# A minibinder for a Chloroflexota peptidyl-prolyl cis-trans isomerase

The target was a peptidyl-prolyl cis-trans isomerase from Chloroflexota.

Target sequence: MHACLSQLKTTPTPTAGSANPPALTGTPVNLSGGLQYYDVRVGCGPAAQSGSNVSLEYTSWLKRRGKKFDSSYDRQGQPLTFQLGQGKVIPGFDQGLDGMKQGGERIIIIPPALGYGAQANGPIPANSVLIFDVVMGSIS

Starting binder: MSATVPRTGTLATIAAEAIRLVRERDPDLEIVFAFAMFDSDDEATADARVRTADGRRPVELVRFRRVDQ

The two are predicted to dock like this:
């Protein structure tokens, strides 16, 4: 346990609230429904699973033009907290966070069927692919 | 702000309804994005991010009771 915390302290700080999406390098993990993710950094400790209470920071962009549309960092860094796997958030977010560990950073590519679908949402056009960069905080 | 939505509503439709309600109240506001979550079987909250004339982006909170209808 203590070795895990020490390892986290030496990892690079996450990109917070950036206007530009991260570079996508390497091979993504492919999940059902066209959902994909890239682990930028694997955290440590127990993995989040359905039923876990998670607290996390995120930034999100439209894939098409890389336009940022939301970030927890822009709200004074206040984390988003919810129970995972319970449909509290859009399906791609719920499914893409499964298996993350505390302190991990993951980029999640959400197809429209697992996001906002055909329903436009302010500056998010219908049928948009979304990119989320998530830094996992606490898991309980 | 408080309102109702059908219990069968999706988060996408709840976000859209939040945008409609905020715009109806203040039609000249620019809406940046609405984030919706289910809080329970009976409640949802939508966090609509708006732009004002001075460029500030306040958050307008819409609380929904989810009703059978």
């Amino acid at each position: 346990m203590h070795a895990c915390l020490s390892q986290l302290k030496t990892t690079p700080t996450p990109t917070a609230g950036s206007a530009n999406p991260p570079a996508l390098t390497g091979t993504p993990v492919n999940l059902s429904g066209g959902l994909q993710y890239y682990d930028v950094r694997v955290g440590c400790g127990p993995a989040a699973q359905s039923g876990s209470n998670v607290s996390l920071e995120y930034t999100s962009w439209l894939k098409r033009r890389g336009k940022k549309f939301d970030s927890s960092y822009d709200r004074q860094g206040q984390p988003l907290t919810f129970q995972l796997g319970q449909g509290k958030v859009i399906p791609g977010f719920d499914q893409g966070l499964d298996g993350m560990k505390q302190g991990g950073e993951r980029i999640i590519i959400i197809p429209p069927a697992l996001g906002y679908g055909a329903q436009a949402n302010g500056p998010i056009p219908a049928n948009s692919v979304l990119i989320f960069d998530v830094v996992m905080g606490s898991i309980s | 702000m408080s309102a109702t939505v059908p219990r069968t509503g999706t988060l996408a439709t709840i976000a859209a309804e939040a945008i409609r309600l905020v715009r109806e109240r203040d039609p000249d506001l620019e809406i940046v994005f609405a984030f919706a979550m289910f809080d329970s079987d009976d409640e949802a909250t939508a966090d609509a991010r708006v732009r004002t004339a001075d460029g500030r982006r306040p958050v307008e909170l819409v609380r929904f009771r989810r009703v059978d209808q």

Every structure and outcome here was computed, so the effects are plausible predictions that no experiment has checked.

## The second strand and its neighbours

We began with two binder substitutions, I19N and F35R. I19, in the helix, had rested against the target's N121, and F35, in the second strand, against its L80. Modelled in complex, this candidate seemed no different as a binder, so the parent sequence stayed. N19 only grazed the target, while R35 hydrogen-bonded to the target's Y58 but lay against its like-charged R75. Gains and losses may have cancelled.

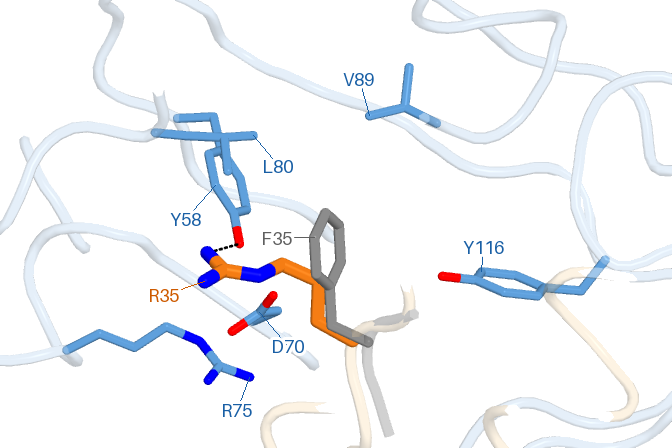
F35R is shown near the target's Y58, R75 and L80, with the old side chain gray, the new one orange and target residues blue. The close-ups each come from a single predicted structure, whose polar contacts are dashed; the description keeps to bonds found in a majority of the models.

Next came F38N, further along that strand, where F38 had made a backbone-to-backbone hydrogen bond with the target's K88. The predicted outcome for binding was a steep decline. The model found no convincing placement for the binder, which that contact did not explain, since asparagine offers the same backbone groups.

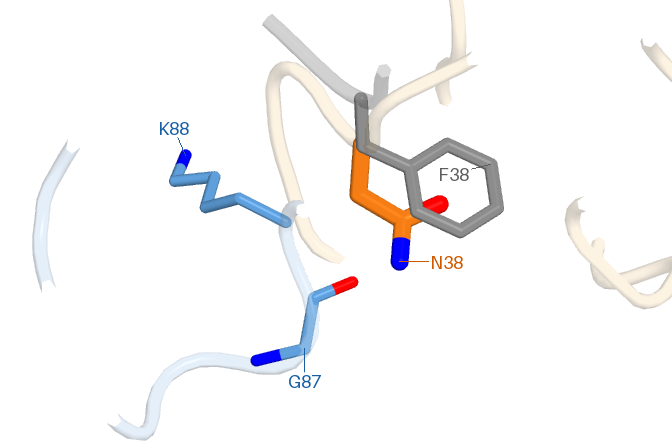
F38N is laid onto the parent's pose beside the target's G87 and K88.

In the third strand, R49Y replaced an arginine that had formed a salt bridge with the target's D70 while lying against its R75. This candidate was flagged for a possible large loss of affinity. No reliable complex emerged. Tyrosine carries no positive charge, so losing the salt bridge was a likely cause.

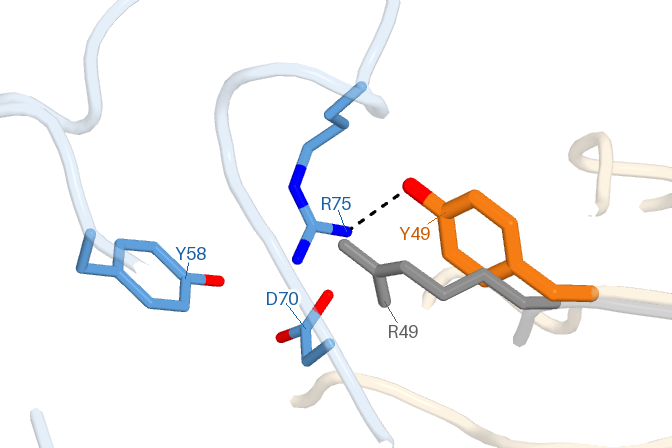
R49Y is shown with the target's Y58, D70 and R75.

We then paired L11V with F35Y. The helix residue L11 had touched the target's V89, and F35 its L80. For predicted binding, the pair was strongly detrimental, leaving the binder's position uncertain. Valine shortens a hydrophobic side chain and tyrosine adds a polar hydroxyl, but either could have been responsible.

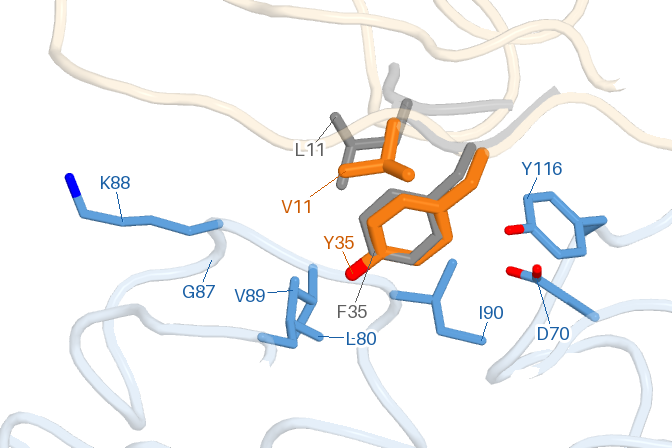
L11V and F35Y are shown with target residues including L80, V89 and I90.

A36L enlarged a second-strand residue that had only brushed the target's K88. Computed binding deteriorated sharply, and no trustworthy arrangement remained. Perhaps leucine needed more room than this position offered.

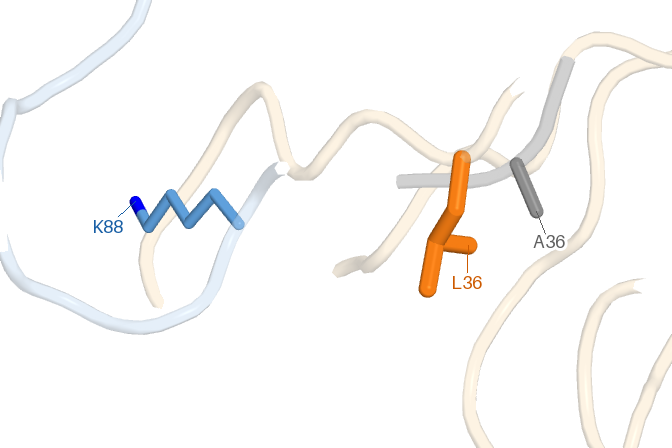
A36L is shown beside the target's K88.

## The binder's loop, helix and strands

L29A trimmed a loop residue with no lasting contact to the target. The modelled grip loosened, and the binder had no well-defined placement. The contacts offered no explanation, although the leucine may have supported the binder's own fold.

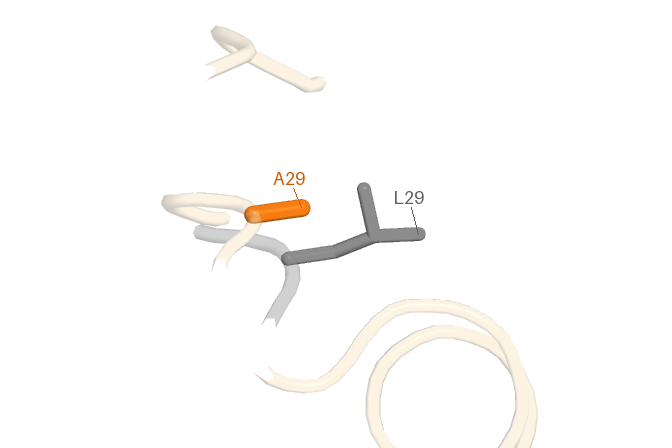
L29A is shown with no target residue close enough to draw.

The next candidate combined I19M, at the helix contact with the target's N121, and R57K, at a fourth-strand position with no persistent target contact. In the model, it seemed a weaker binder and did not dock convincingly. Both substitutions were chemically mild, and their effects could not be separated.

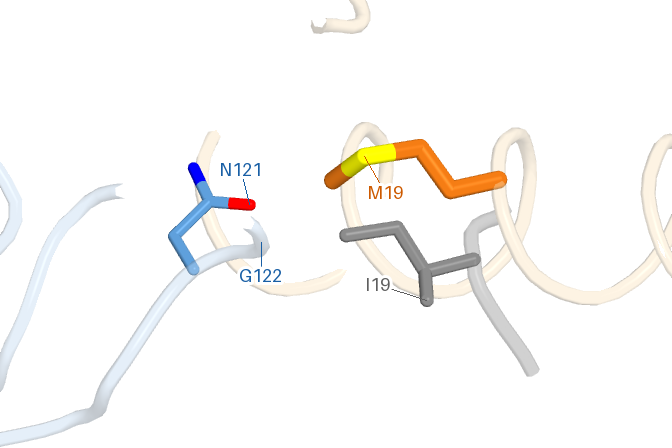
I19M is shown near the target's N121 and G122.

F33Y and F35S then altered the aromatic residues of the second strand. F33 had nestled among the target's F69, D70, Y116, N121 and I124, while F35 had covered its L80. The computed result was a severe decline in binding, without a dependable complex. A hydroxyl in that snug site might have been costly, as might the missing ring at 35.

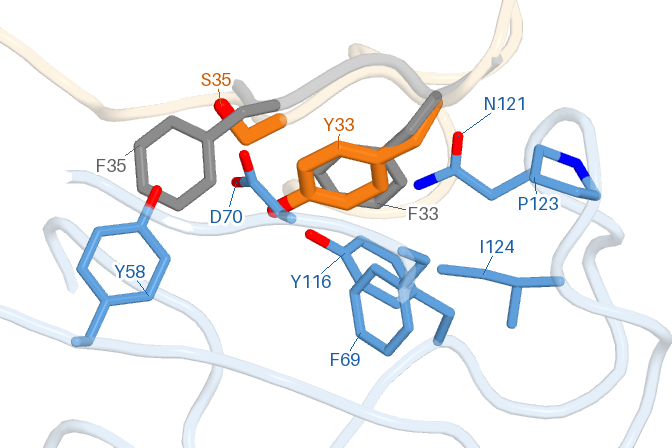
F33Y and F35S are shown with target residues including F69, D70, Y116 and I124.

V32L lengthened a residue of the same strand that had just skimmed the target's F69 and P123. Here the model signalled a possible gain in affinity, and the candidate became the parent sequence. L32 merely grazed P123, so new contacts did not account for the gain. Leucine may have helped the strand sit more favorably.

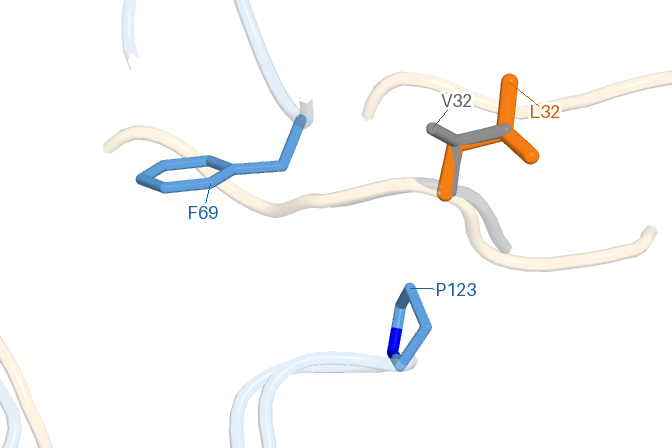
V32L is shown near the target's F69 and P123.

## Around the target's K88, D70 and V89

On this parent, we tried F38N together with P58E. F38 had bonded to the target's K88 through its backbone, while the binder's P58, in the fourth strand, had made no regular contact. For predicted binding, the combination was beneficial, and both substitutions were carried forward. N38 kept the backbone bond and added a hydrogen bond to the backbone of the target's G87. The binder's T13 also met the target's Q119, while E58 stayed out of contact. Since F38N had fared badly before, its effect apparently depended on the surrounding sequence.

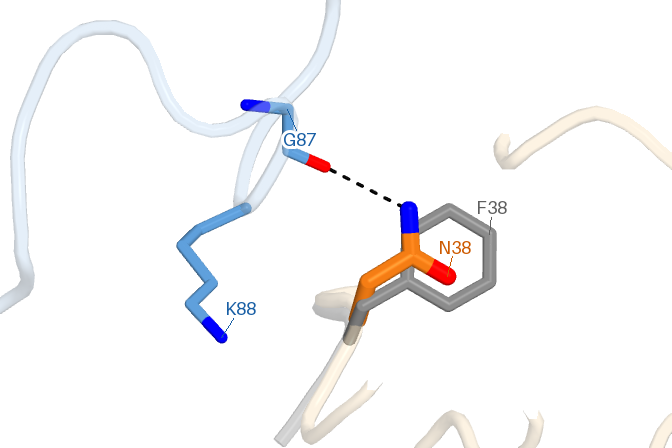
F38N is shown with the target's G87 and K88.

We returned to R49Y. In this parent, R49 had hydrogen-bonded to the target's Y58, besides pairing with its D70 and touching its R75. Modelled binding deteriorated. Y49 still lay against R75, but the salt bridge and hydrogen bond were gone. Those interactions seemingly outweighed any repulsion between the arginines.

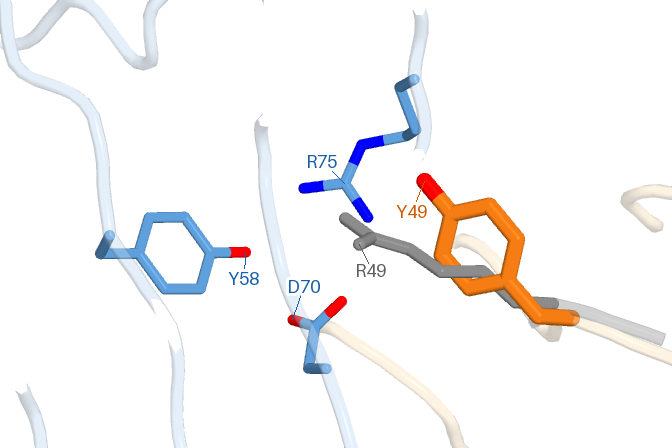
R49Y is shown among the target's Y58, D70 and R75.

A36W put the largest side chain where alanine had scarcely reached the target's K88. The predicted grip slackened greatly, and the model could not settle on a complex. Together with A36L, this suggested little tolerance for bulk here.

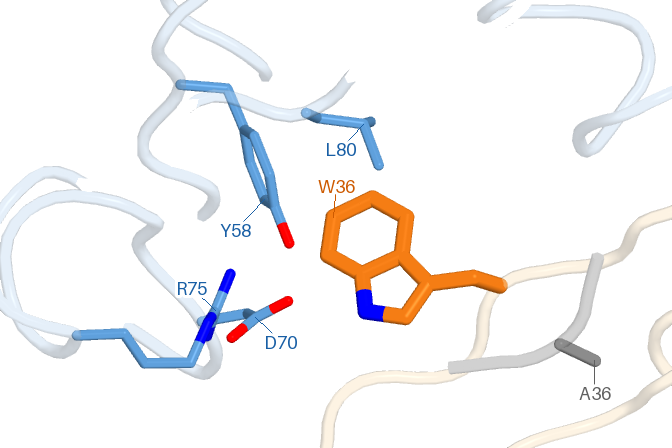
A36W is laid onto the parent's pose near the target's Y58, D70, R75 and L80.

L11I changed the branching of the helix residue that now leaned on the target's V89 and I90. The modelled variant seemed to bind about as well, and the parent sequence was retained. Isoleucine kept both contacts, probably because it matches leucine in size and hydrophobicity.

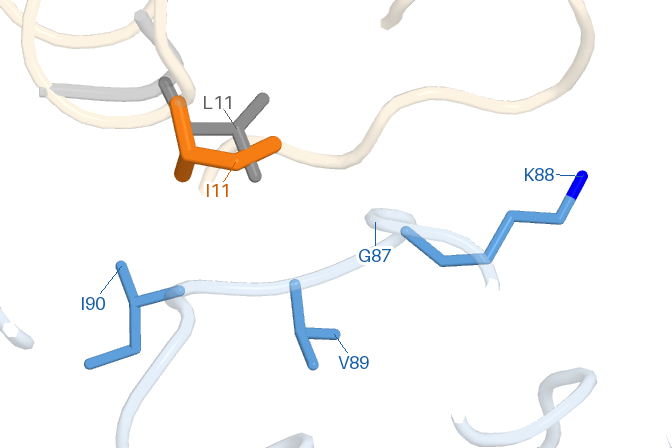
L11I is shown beside the target's V89 and I90.

With L32V, we restored the original residue where leucine had lightly touched the target's F69 and P123. The expected consequence was a steep drop in binding, with no credible placement of the binder. This supported leucine again, although such faint contacts could not explain so large an effect.

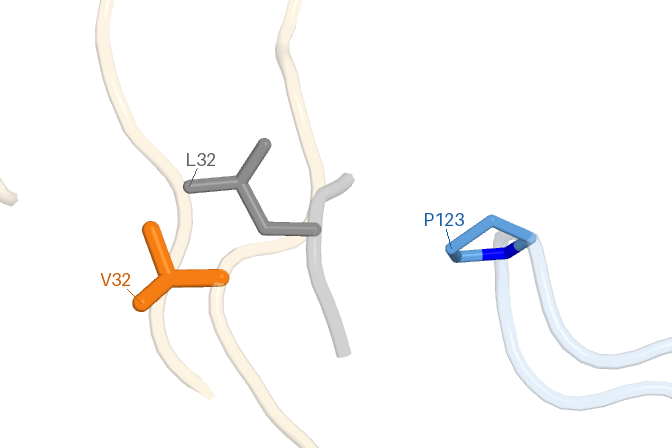
L32V is laid onto the parent's pose near the target's P123.

N38F was another reversal, removing the asparagine that had bonded to the backbones of the target's G87 and K88. The prediction flagged a possible loss of affinity. F38 preserved the K88 bond, but the G87 bond disappeared, as did the contact between the binder's T13 and the target's Q119. Because E58 remained, this isolated a benefit of N38 in this background, plausibly from its amide reaching G87.

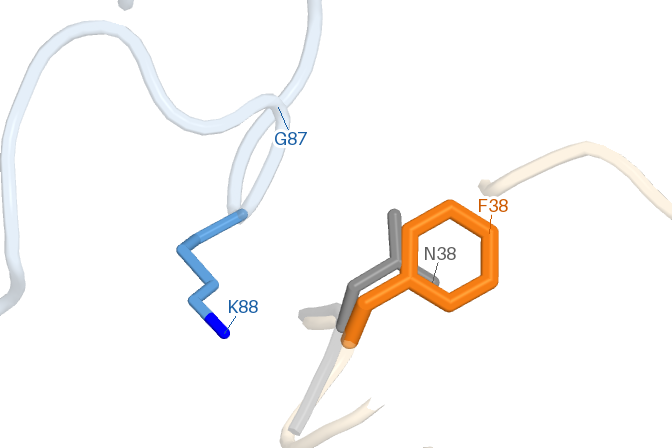
N38F is shown beside the target's G87 and K88.

## The third strand, the helix face and the target's Y116

A46V altered a third-strand residue that had no consistent contact with the target. For computed binding it was beneficial, and this candidate became the parent sequence. V46 made no steady contact either. Valine generally suits β-strands better than alanine does, so it may have steadied the binder's sheet.

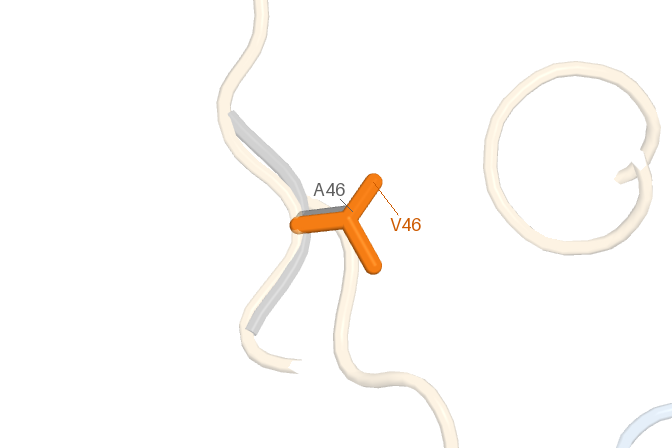
A46V is shown with no target residue near enough to draw.

A12W enlarged the helix residue that had sat against the target's Y116 and Q119. Predicted binding deteriorated drastically, and no clear bound arrangement survived. Alanine probably allowed a close approach that tryptophan blocked.

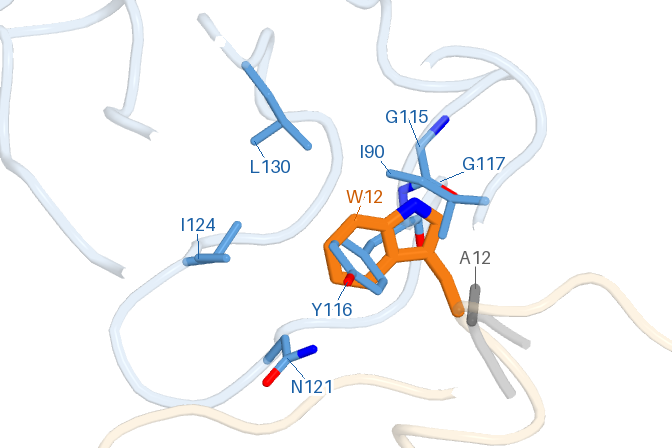
A12W is laid onto the parent's pose near target residues including I90, Y116 and I124.

F33V removed the ring that had lain among the target's F69, D70, Y116, N121 and I124. The computed grip loosened greatly, with no secure placement for the binder. Although hydrophobic, valine was probably too small to fill the site.

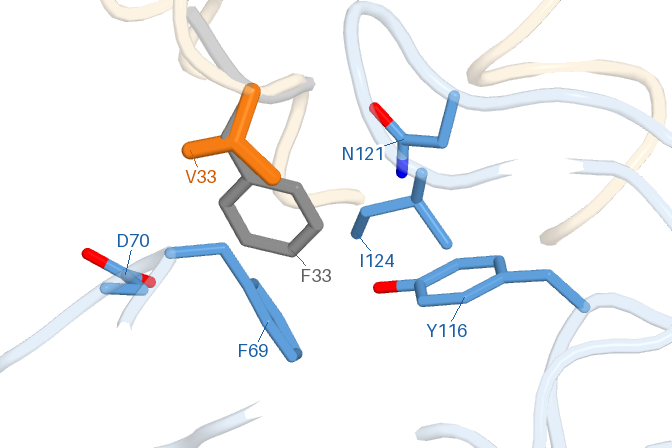
F33V is shown among the target's F69, D70, Y116, N121 and I124.

L11S was paired with S40I. L11 had pressed on the target's V89 and I90, while S40, in the second strand, had only skirted its K88. In the model, this variant seemed a far weaker binder and lacked a convincing complex. Losing the hydrophobic contact at 11 was a plausible cause, but added bulk at 40 could also have contributed.

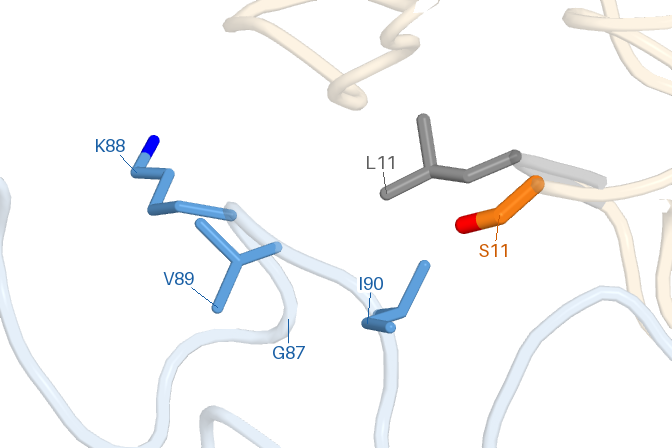
L11S is laid onto the parent's pose near the target's G87, K88, V89 and I90.

## What this target wants from a binder

The best design carried V32L, F38N, A46V and P58E. It had a confidently modelled interface and was predicted to bind far better than the starting binder.

Final binder: MSATVPRTGTLATIAAEAIRLVRERDPDLEILFAFAMNDSDDEATVDARVRTADGRREVELVRFRRVDQ

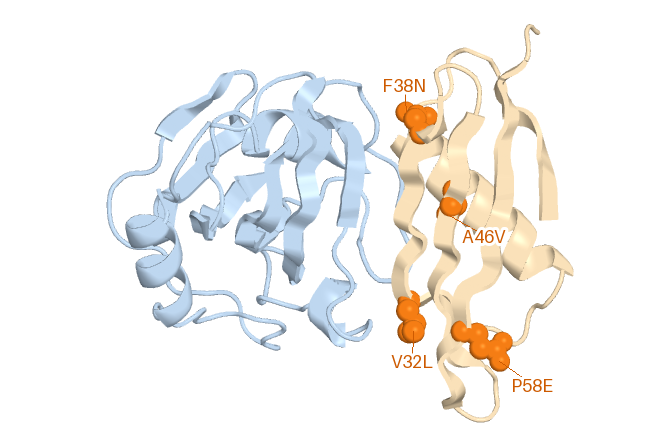
The final complex is shown with the target pale blue, the binder pale orange and the side chains that differ from the start as orange spheres.

The predictions favored a second strand that combined hydrophobic packing with backbone hydrogen bonds. The binder's F33 filled the site around the target's F69, Y116 and I124, and its F35 and M37 covered the target's L80, F82 and V89. The backbones of the binder's A34, N38 and D39 held the target's N121 and K88. Asparagine at 38 also reached the target's G87, but was favored only with L32 and E58 present.

On the binder's helix, the predictions favored leucine or isoleucine at 11, against the target's V89 and I90, and a small residue at 12, against its Y116 and Q119. They preferred arginine to tyrosine at 49, opposite the target's D70. Binder positions 32 and 46 did better with leucine and valine, respectively, despite little or no direct contact, while E58 was never tested alone.

The predictions argued against adding bulk at binder positions 12 or 36, shrinking F33 or L29, and giving up the charge at 49.